Scientist: The target is a stress-response A/B barrel domain-containing protein from Actinomycetes.

Target sequence: MSDAYRHVVLFRLHDGTDDATRDAAVAALASLHDLPGVLEWTVRVSDDTRKGVVVVENALFESEAAFRAFQAHPRHAEAGALLRETADWWVGDYPEPRGRDADEIT

Starting minibinder: SEEERQALSAALFAAFRRNRAGLSRKARQFIIALASLISTGRDPRGYMRSLEKNASPEDVRQVRRLLVEVGVMRPQ

In silico complex, binder last:
């Protein structure tokens, strides 16, 4: 069994983005929750505003391969198009171990 | 219908890609948000009304032109 795969994105919305456009972006991201291979999916607007309005996407996939397939999905491309026009972003992607409990004696 | 919404959204995305360089930054945001609303089954009319009230006339004209082109909106 391969490791699960964590995908975190911080989207900093461009200054002057109106609330309706922000809400459309959040809705577009939220709509991806049911794509194949998604184990966890949350989209939240950050409480911290020191760097502007930030939307946080935190996702867990069954595997890195599942994440790569997700990236190729047309619905991901549609959401991505909106976010490319409304935000700058930073990505944190890394394997997340699971099932690592029985071998560890402490 | 779902099929009709997906076809209209896809047509709007295609029109956006063909015209992106000639669109203002705001018009680009507005068009893509409309395409996303349509594809996810949400009603775009409230968003369009907000756009018409709050956006510059030129941005509204750019958006309307593309909506008419793809058949989301009738010519005025």
């Amino acid at each position: 069994m391969s490791d699960a795969y964590r995908h975190v994105v911080l989207f900093r919305l461009h200054d002057g983005t109106d609330d309706a456009t922000r809400d459309a972006a959040v809705a577009a991201l939220a709509s991806l929750h049911d794509l194949p291979g998604v184990l966890e999916w949350t989209v939240r607007v950050s409480d911290d505003t020191r760097k502007g309005v930030v939307v946080v996407e935190n996702a867990l996939f069954e595997s890195e391969a599942a994440f790569r397939a997700f990236q190729a999905h047309p619905r991901h491309a549609e959401a991505g198009a909106l976010l490319r026009e409304t935000a700058d972003w930073w990505v944190g992607d890394y394997p997340e171990p699971r099932g690592r409990d029985a071998d560890e004696i402490t | 219908s779902e099929e009709e919404r997906q076809a209209l959204s896809a047509a709007l995305f295609a029109a956006f890609r063909r015209n992106r360089a000639g669109l203002s930054r705001k018009a680009r945001q507005f068009i893509i948000a409309l395409a996303s609303l349509i594809s996810t089954g949400r009603d775009p009319r409230g968003y369009m009304r907000s756009l018409e009230k709050n956006a510059s006339p030129e941005d509204v004209r750019q958006v309307r032109r593309l909506l008419v082109e793809v058949g989301v909106m009738r010519p005025q």

Colleague: All structures and binding outcomes here are computed predictions, not measurements.

Scientist: What does Y47F, in the binder's third helix, do in the first trial?

Colleague: Predicted binding is weaker. The tyrosine rests against the target's A20 and T21 and hydrogen bonds to T21. Phenylalanine lacks the hydroxyl for that bond, but this variant's placement is too uncertain to confirm the cause. The starting design stays.

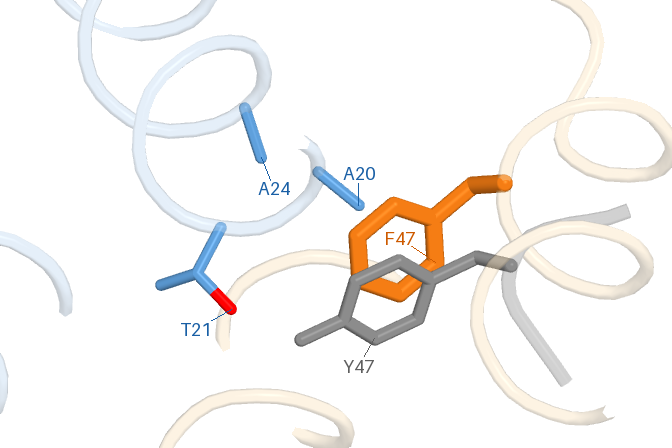
Y47F, with the old side chain in gray, the new one in orange, and target residues A20, T21 and A24 in blue. Only one of the repeated predictions is pictured each time, with dashes for its possible hydrogen bonds; the description keeps to bonds found in a majority of the models.

Scientist: What about F13W, in the first helix?

Colleague: It is expected to hurt, so F13 stays. That ring lies against the target's E78. Tryptophan may be too bulky there, though the variant has no reliable bound structure to judge from.

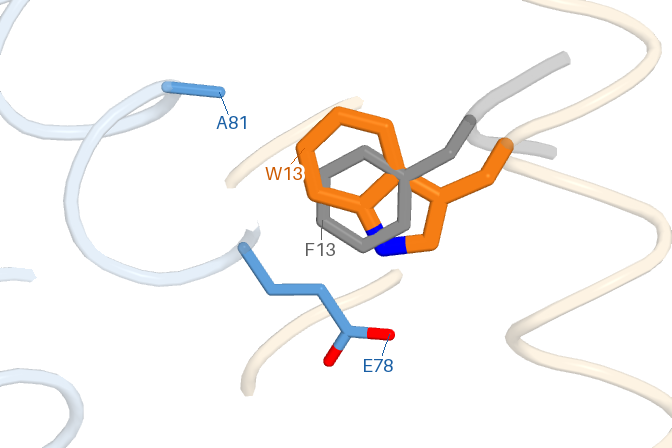
F13W beside target residues E78 and A81.

Scientist: And I32L, in the second helix?

Colleague: Predicted binding is stronger, making this the best design so far. Isoleucine contacts the target's A81 and L82, and leucine keeps both while reaching E85. Branching farther from the backbone may fit the same nonpolar bulk better to this target helix. The binder's S9 also gains a hydrogen bond to target E78.

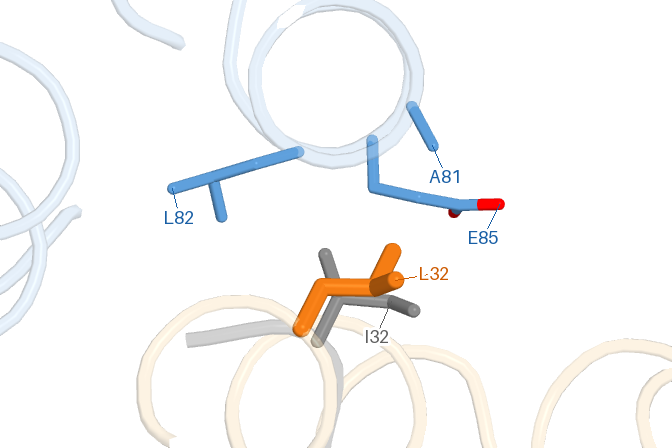
I32L with target residues A81, L82 and E85.

Scientist: With L32 in place, how does Y47H fare?

Colleague: Predicted binding is much weaker, and the change is dropped. Tyrosine touches target A20 and bonds to T21, whereas the smaller, more polar histidine makes no lasting contact. Binder R42 also leaves target A27. A new salt bridge from binder K26 to target D18 apparently cannot compensate.

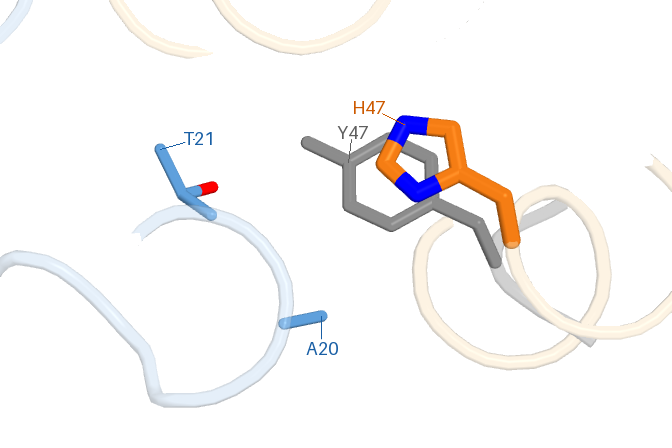
Y47H near target residues A20 and T21.

Scientist: What happens with K26Y, early in the second helix?

Colleague: It is expected to help and joins the best design so far. Lysine only grazes target G16, and tyrosine only grazes D18, so the benefit may be indirect. Binder N54 now touches and hydrogen bonds to D18 in that target loop, and binder Y47 settles against target T21, although binder S9 loses its bond.

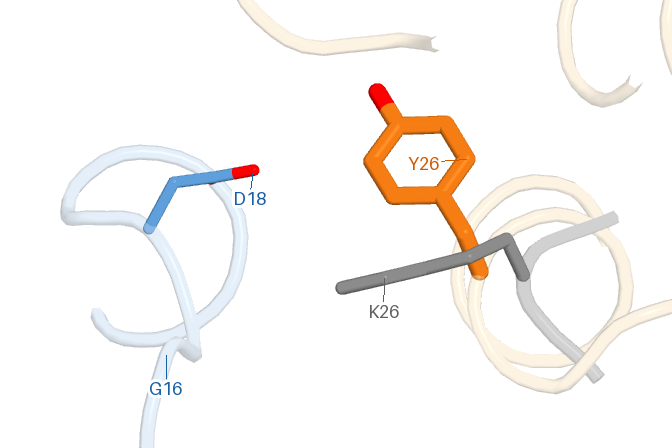
K26Y beside target residues G16 and D18.

Scientist: And Y47H on this new background?

Colleague: It is expected to hurt badly, so Y47 stays. Histidine touches target A20 this time, but loses the packing and hydrogen bond with T21, perhaps for lack of reach. Binder N54 also stops packing against target D18.

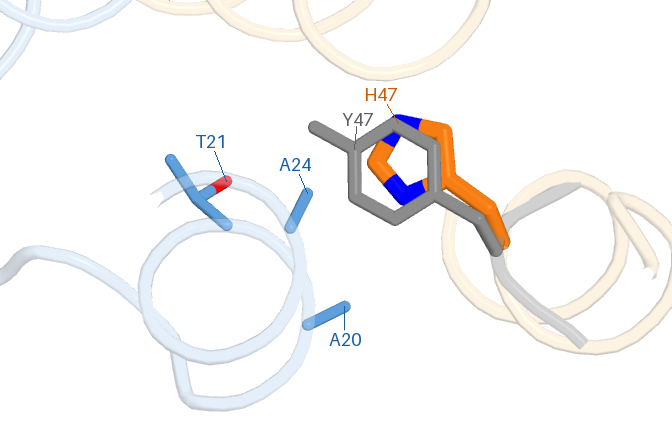
Y47H with target residues A20, T21 and A24.

Scientist: How about A33V, in the second helix?

Colleague: Predicted binding is weaker, and alanine is kept. It contacts target L82, while valine meets T21 and A24 instead. Binder S9, F13 and R25 gain interactions, but packing is lost between binder R25, Q29 and T40 and target H14, E85 and S31, respectively. The added bulk may disturb how the helix sits.

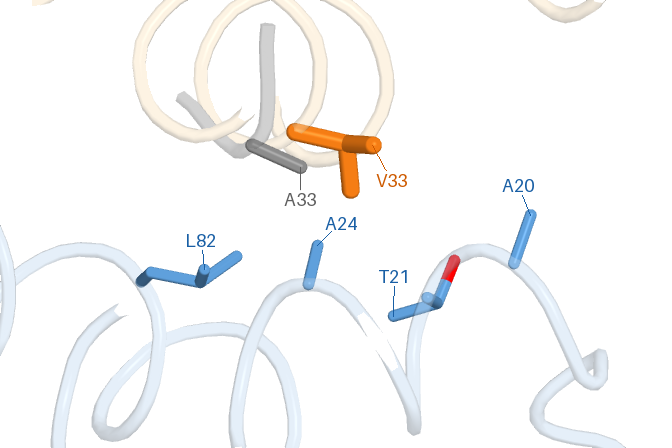
A33V among target residues A20, T21, A24 and L82.

Scientist: What does N54K do in the third helix?

Colleague: Predicted binding is about the same, so N54 remains. Its hydrogen bond and packing with target D18 give way to a salt bridge. Binder S36 gains a bond to the target's A24 backbone, while some packing on target E85 and S31 disappears. The gains and losses may cancel.

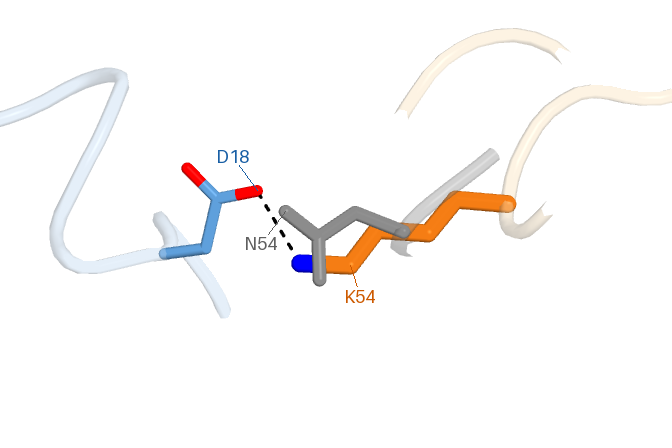
N54K next to target residue D18.

Scientist: And R42I, in the loop after the binder's second helix?

Colleague: Predicted binding is far weaker, so arginine stays. It lies against target A27, which isoleucine hardly reaches, and binder N54 loses its packing on target D18. A long, flexible side chain may span this gap better than a short, branched one.

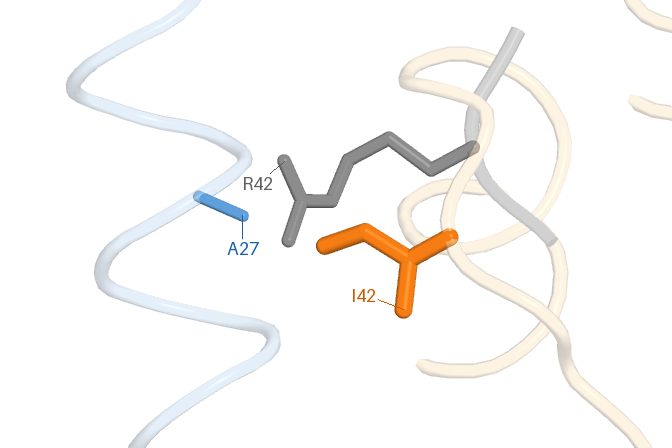
R42I near target residue A27.

Scientist: Back at binder position 26, what about Y26F?

Colleague: That is expected to hurt considerably and is not kept. Tyrosine brushes target D18, but phenylalanine has no consistent contact, and binder N54 loses its hydrogen bond to D18. The hydroxyl may support the polar arrangement around this aspartate, though such light contact hardly explains so large an effect.

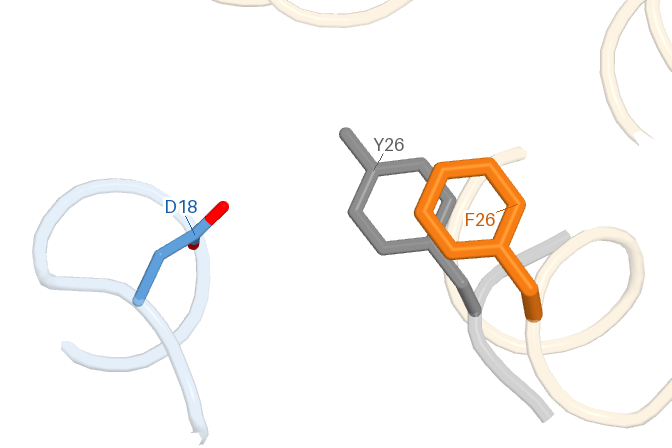
Y26F beside target residue D18.

Scientist: What comes of Q29L, in the second helix?

Colleague: Much weaker predicted binding, so Q29 stays. Glutamine rests on target E85 and hydrogen bonds to its backbone. Leucine's side chain cannot make that bond and only skims target T21, L82, E85 and T86. The binder shifts, and its R25, A33 and T40 lose their packing, suggesting that glutamine helps position the whole helix.

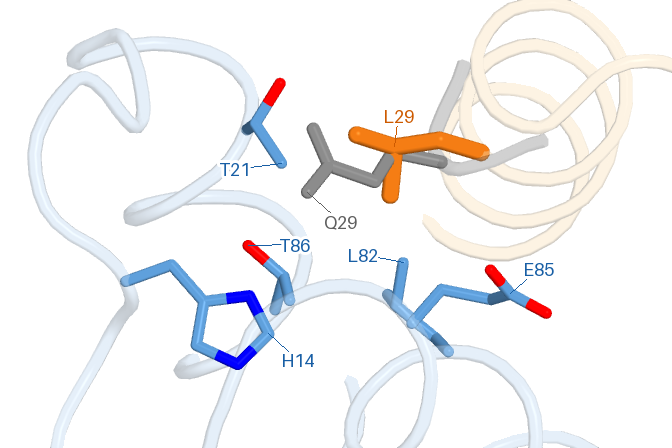
Q29L among target residues H14, T21, L82, E85 and T86.

Scientist: And T40I, toward the end of that helix?

Colleague: Predicted binding is much stronger, and this becomes the best design so far. Threonine contacts target S31, while isoleucine covers both S31 and A27, and binder R42 gives up its contact with A27. A larger, nonpolar side chain plausibly suits that alanine's methyl group.

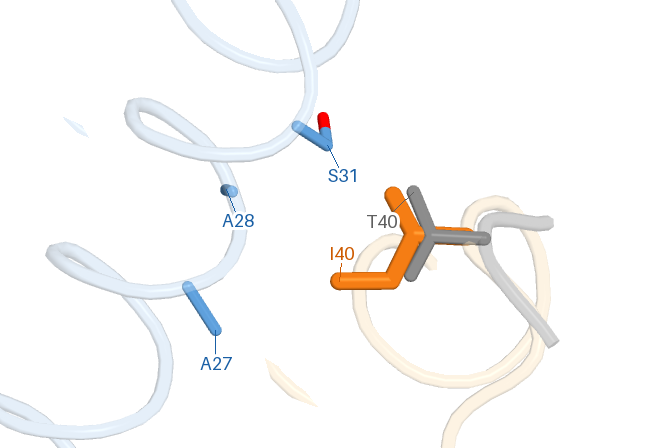
T40I with target residues A27, A28 and S31.

Scientist: With I40 carried forward, what does Y26R do?

Colleague: It leaves predicted binding essentially level, and Y26 is retained. Where tyrosine grazes target D18, arginine forms a salt bridge with it and hydrogen bonds to the target's G16 backbone. However, binder N54 loses its hold on D18, and binder A33 leaves target L82. Arginine may largely replace an interaction the binder already has.

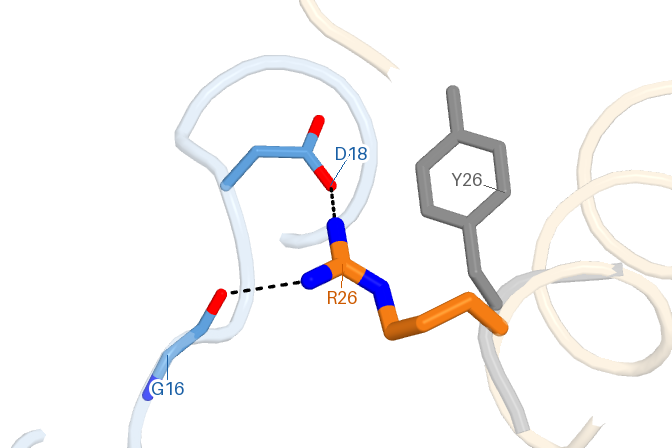
Y26R beside target residues G16 and D18.

Scientist: How does Y47T compare with the best design so far?

Colleague: Predicted binding is about equal, so tyrosine stays. Threonine only brushes target A20 and gives up tyrosine's contacts with T21. Meanwhile, binder Q29 reaches T21, and binder R25 and S50 hydrogen bond to the target's D15 backbone and D18, respectively, although binder A33 and N54 lose packing. Those gains may compensate, so the ring seems dispensable on this background.

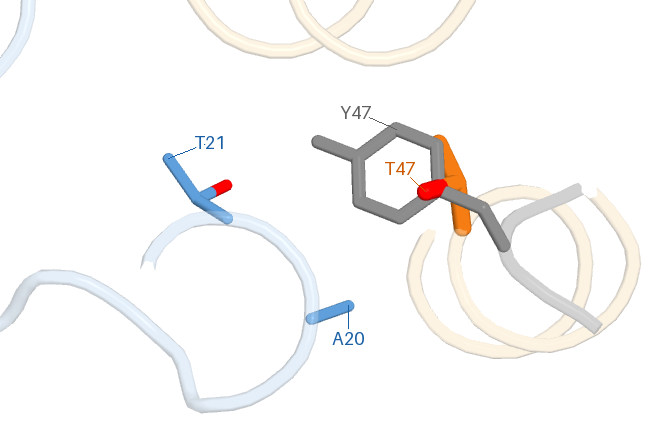
Y47T near target residues A20 and T21.

Scientist: What about R28H, in the second helix?

Colleague: It is expected to hurt greatly and is dropped. Arginine lies against target E85 and forms a salt bridge with it. Histidine still touches and hydrogen bonds to E85, but is mostly uncharged at neutral pH, which points to the positive charge as the important feature.

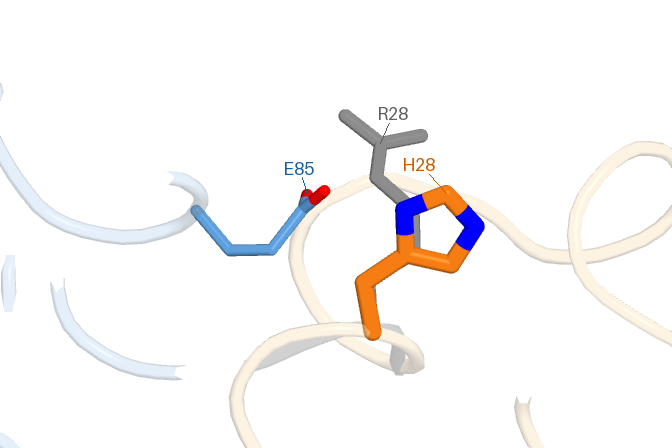
R28H next to target residue E85.

Scientist: And S39R, farther along that helix?

Colleague: Predicted binding hardly moves, so serine remains. Its hydrogen bond to target E78 becomes a salt bridge. The cost of restraining arginine and stripping water from the charges may offset the added attraction.

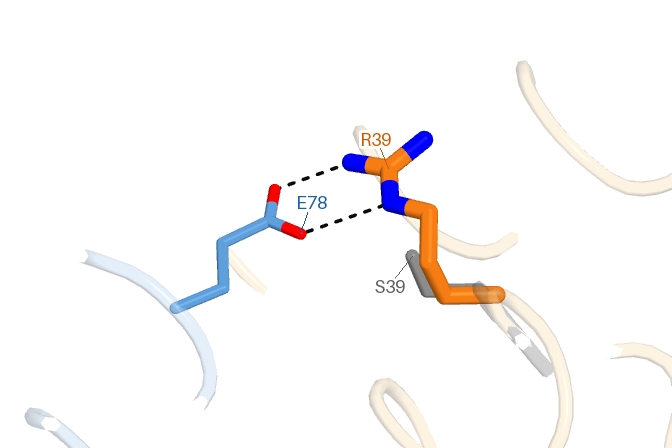
S39R next to target residue E78.

Scientist: What does R25H do, near the start of that helix?

Colleague: It is expected to make little difference and is not adopted. Both residues lie against target H14, and histidine adds hydrogen bonds to H14 and the target's E85 backbone. The contacts do not explain why these bring no benefit.

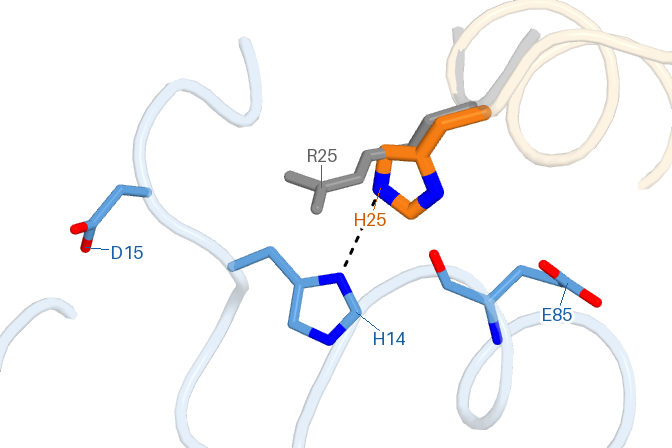
R25H with target residues H14, D15 and E85.

Scientist: Which design ranks highest overall?

Colleague: The one carrying K26Y+I32L+T40I. Its predicted binding is much stronger than the starting design's, and its interface is modelled with confidence.

Final sequence: SEEERQALSAALFAAFRRNRAGLSRYARQFILALASLISIGRDPRGYMRSLEKNASPEDVRQVRRLLVEVGVMRPQ

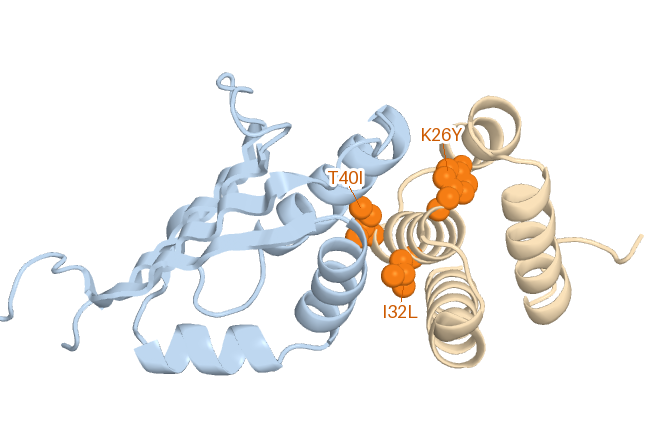
The final complex, with the target in pale blue, the binder in pale orange, and the side chains of K26Y+I32L+T40I as orange spheres.

Scientist: So what does this target want from a binder?

Colleague: The predictions favor well-fitted nonpolar side chains along the binder's second helix: leucine at 32 against target A81, L82 and E85, isoleucine at 40 over target A27 and S31, and a small alanine at 33. Binder L37 covers target A24, though no trial tests it.

Around target E85, they favor a positive arginine at binder position 28 and a glutamine at 29 that bonds to the target's backbone, with binder F16 and R20 also in contact. Target E78 takes phenylalanine at binder position 13 and either serine or arginine at 39. Near target D18, polar groups are favored: tyrosine or arginine at binder position 26, and asparagine or lysine at 54. Tyrosine at binder position 47 suits target A20 and T21, although threonine matches it in the design carrying I40.

The predictions argue against tryptophan at binder position 13, phenylalanine at 26, histidine at 28, leucine at 29, valine at 33, and phenylalanine or histidine at 47. Isoleucine at 42 is also disfavored, at least alongside binder T40. Adding salt bridges leaves predicted binding about level, while the largest gain comes with broader nonpolar contact on the target helix bearing A27 and S31.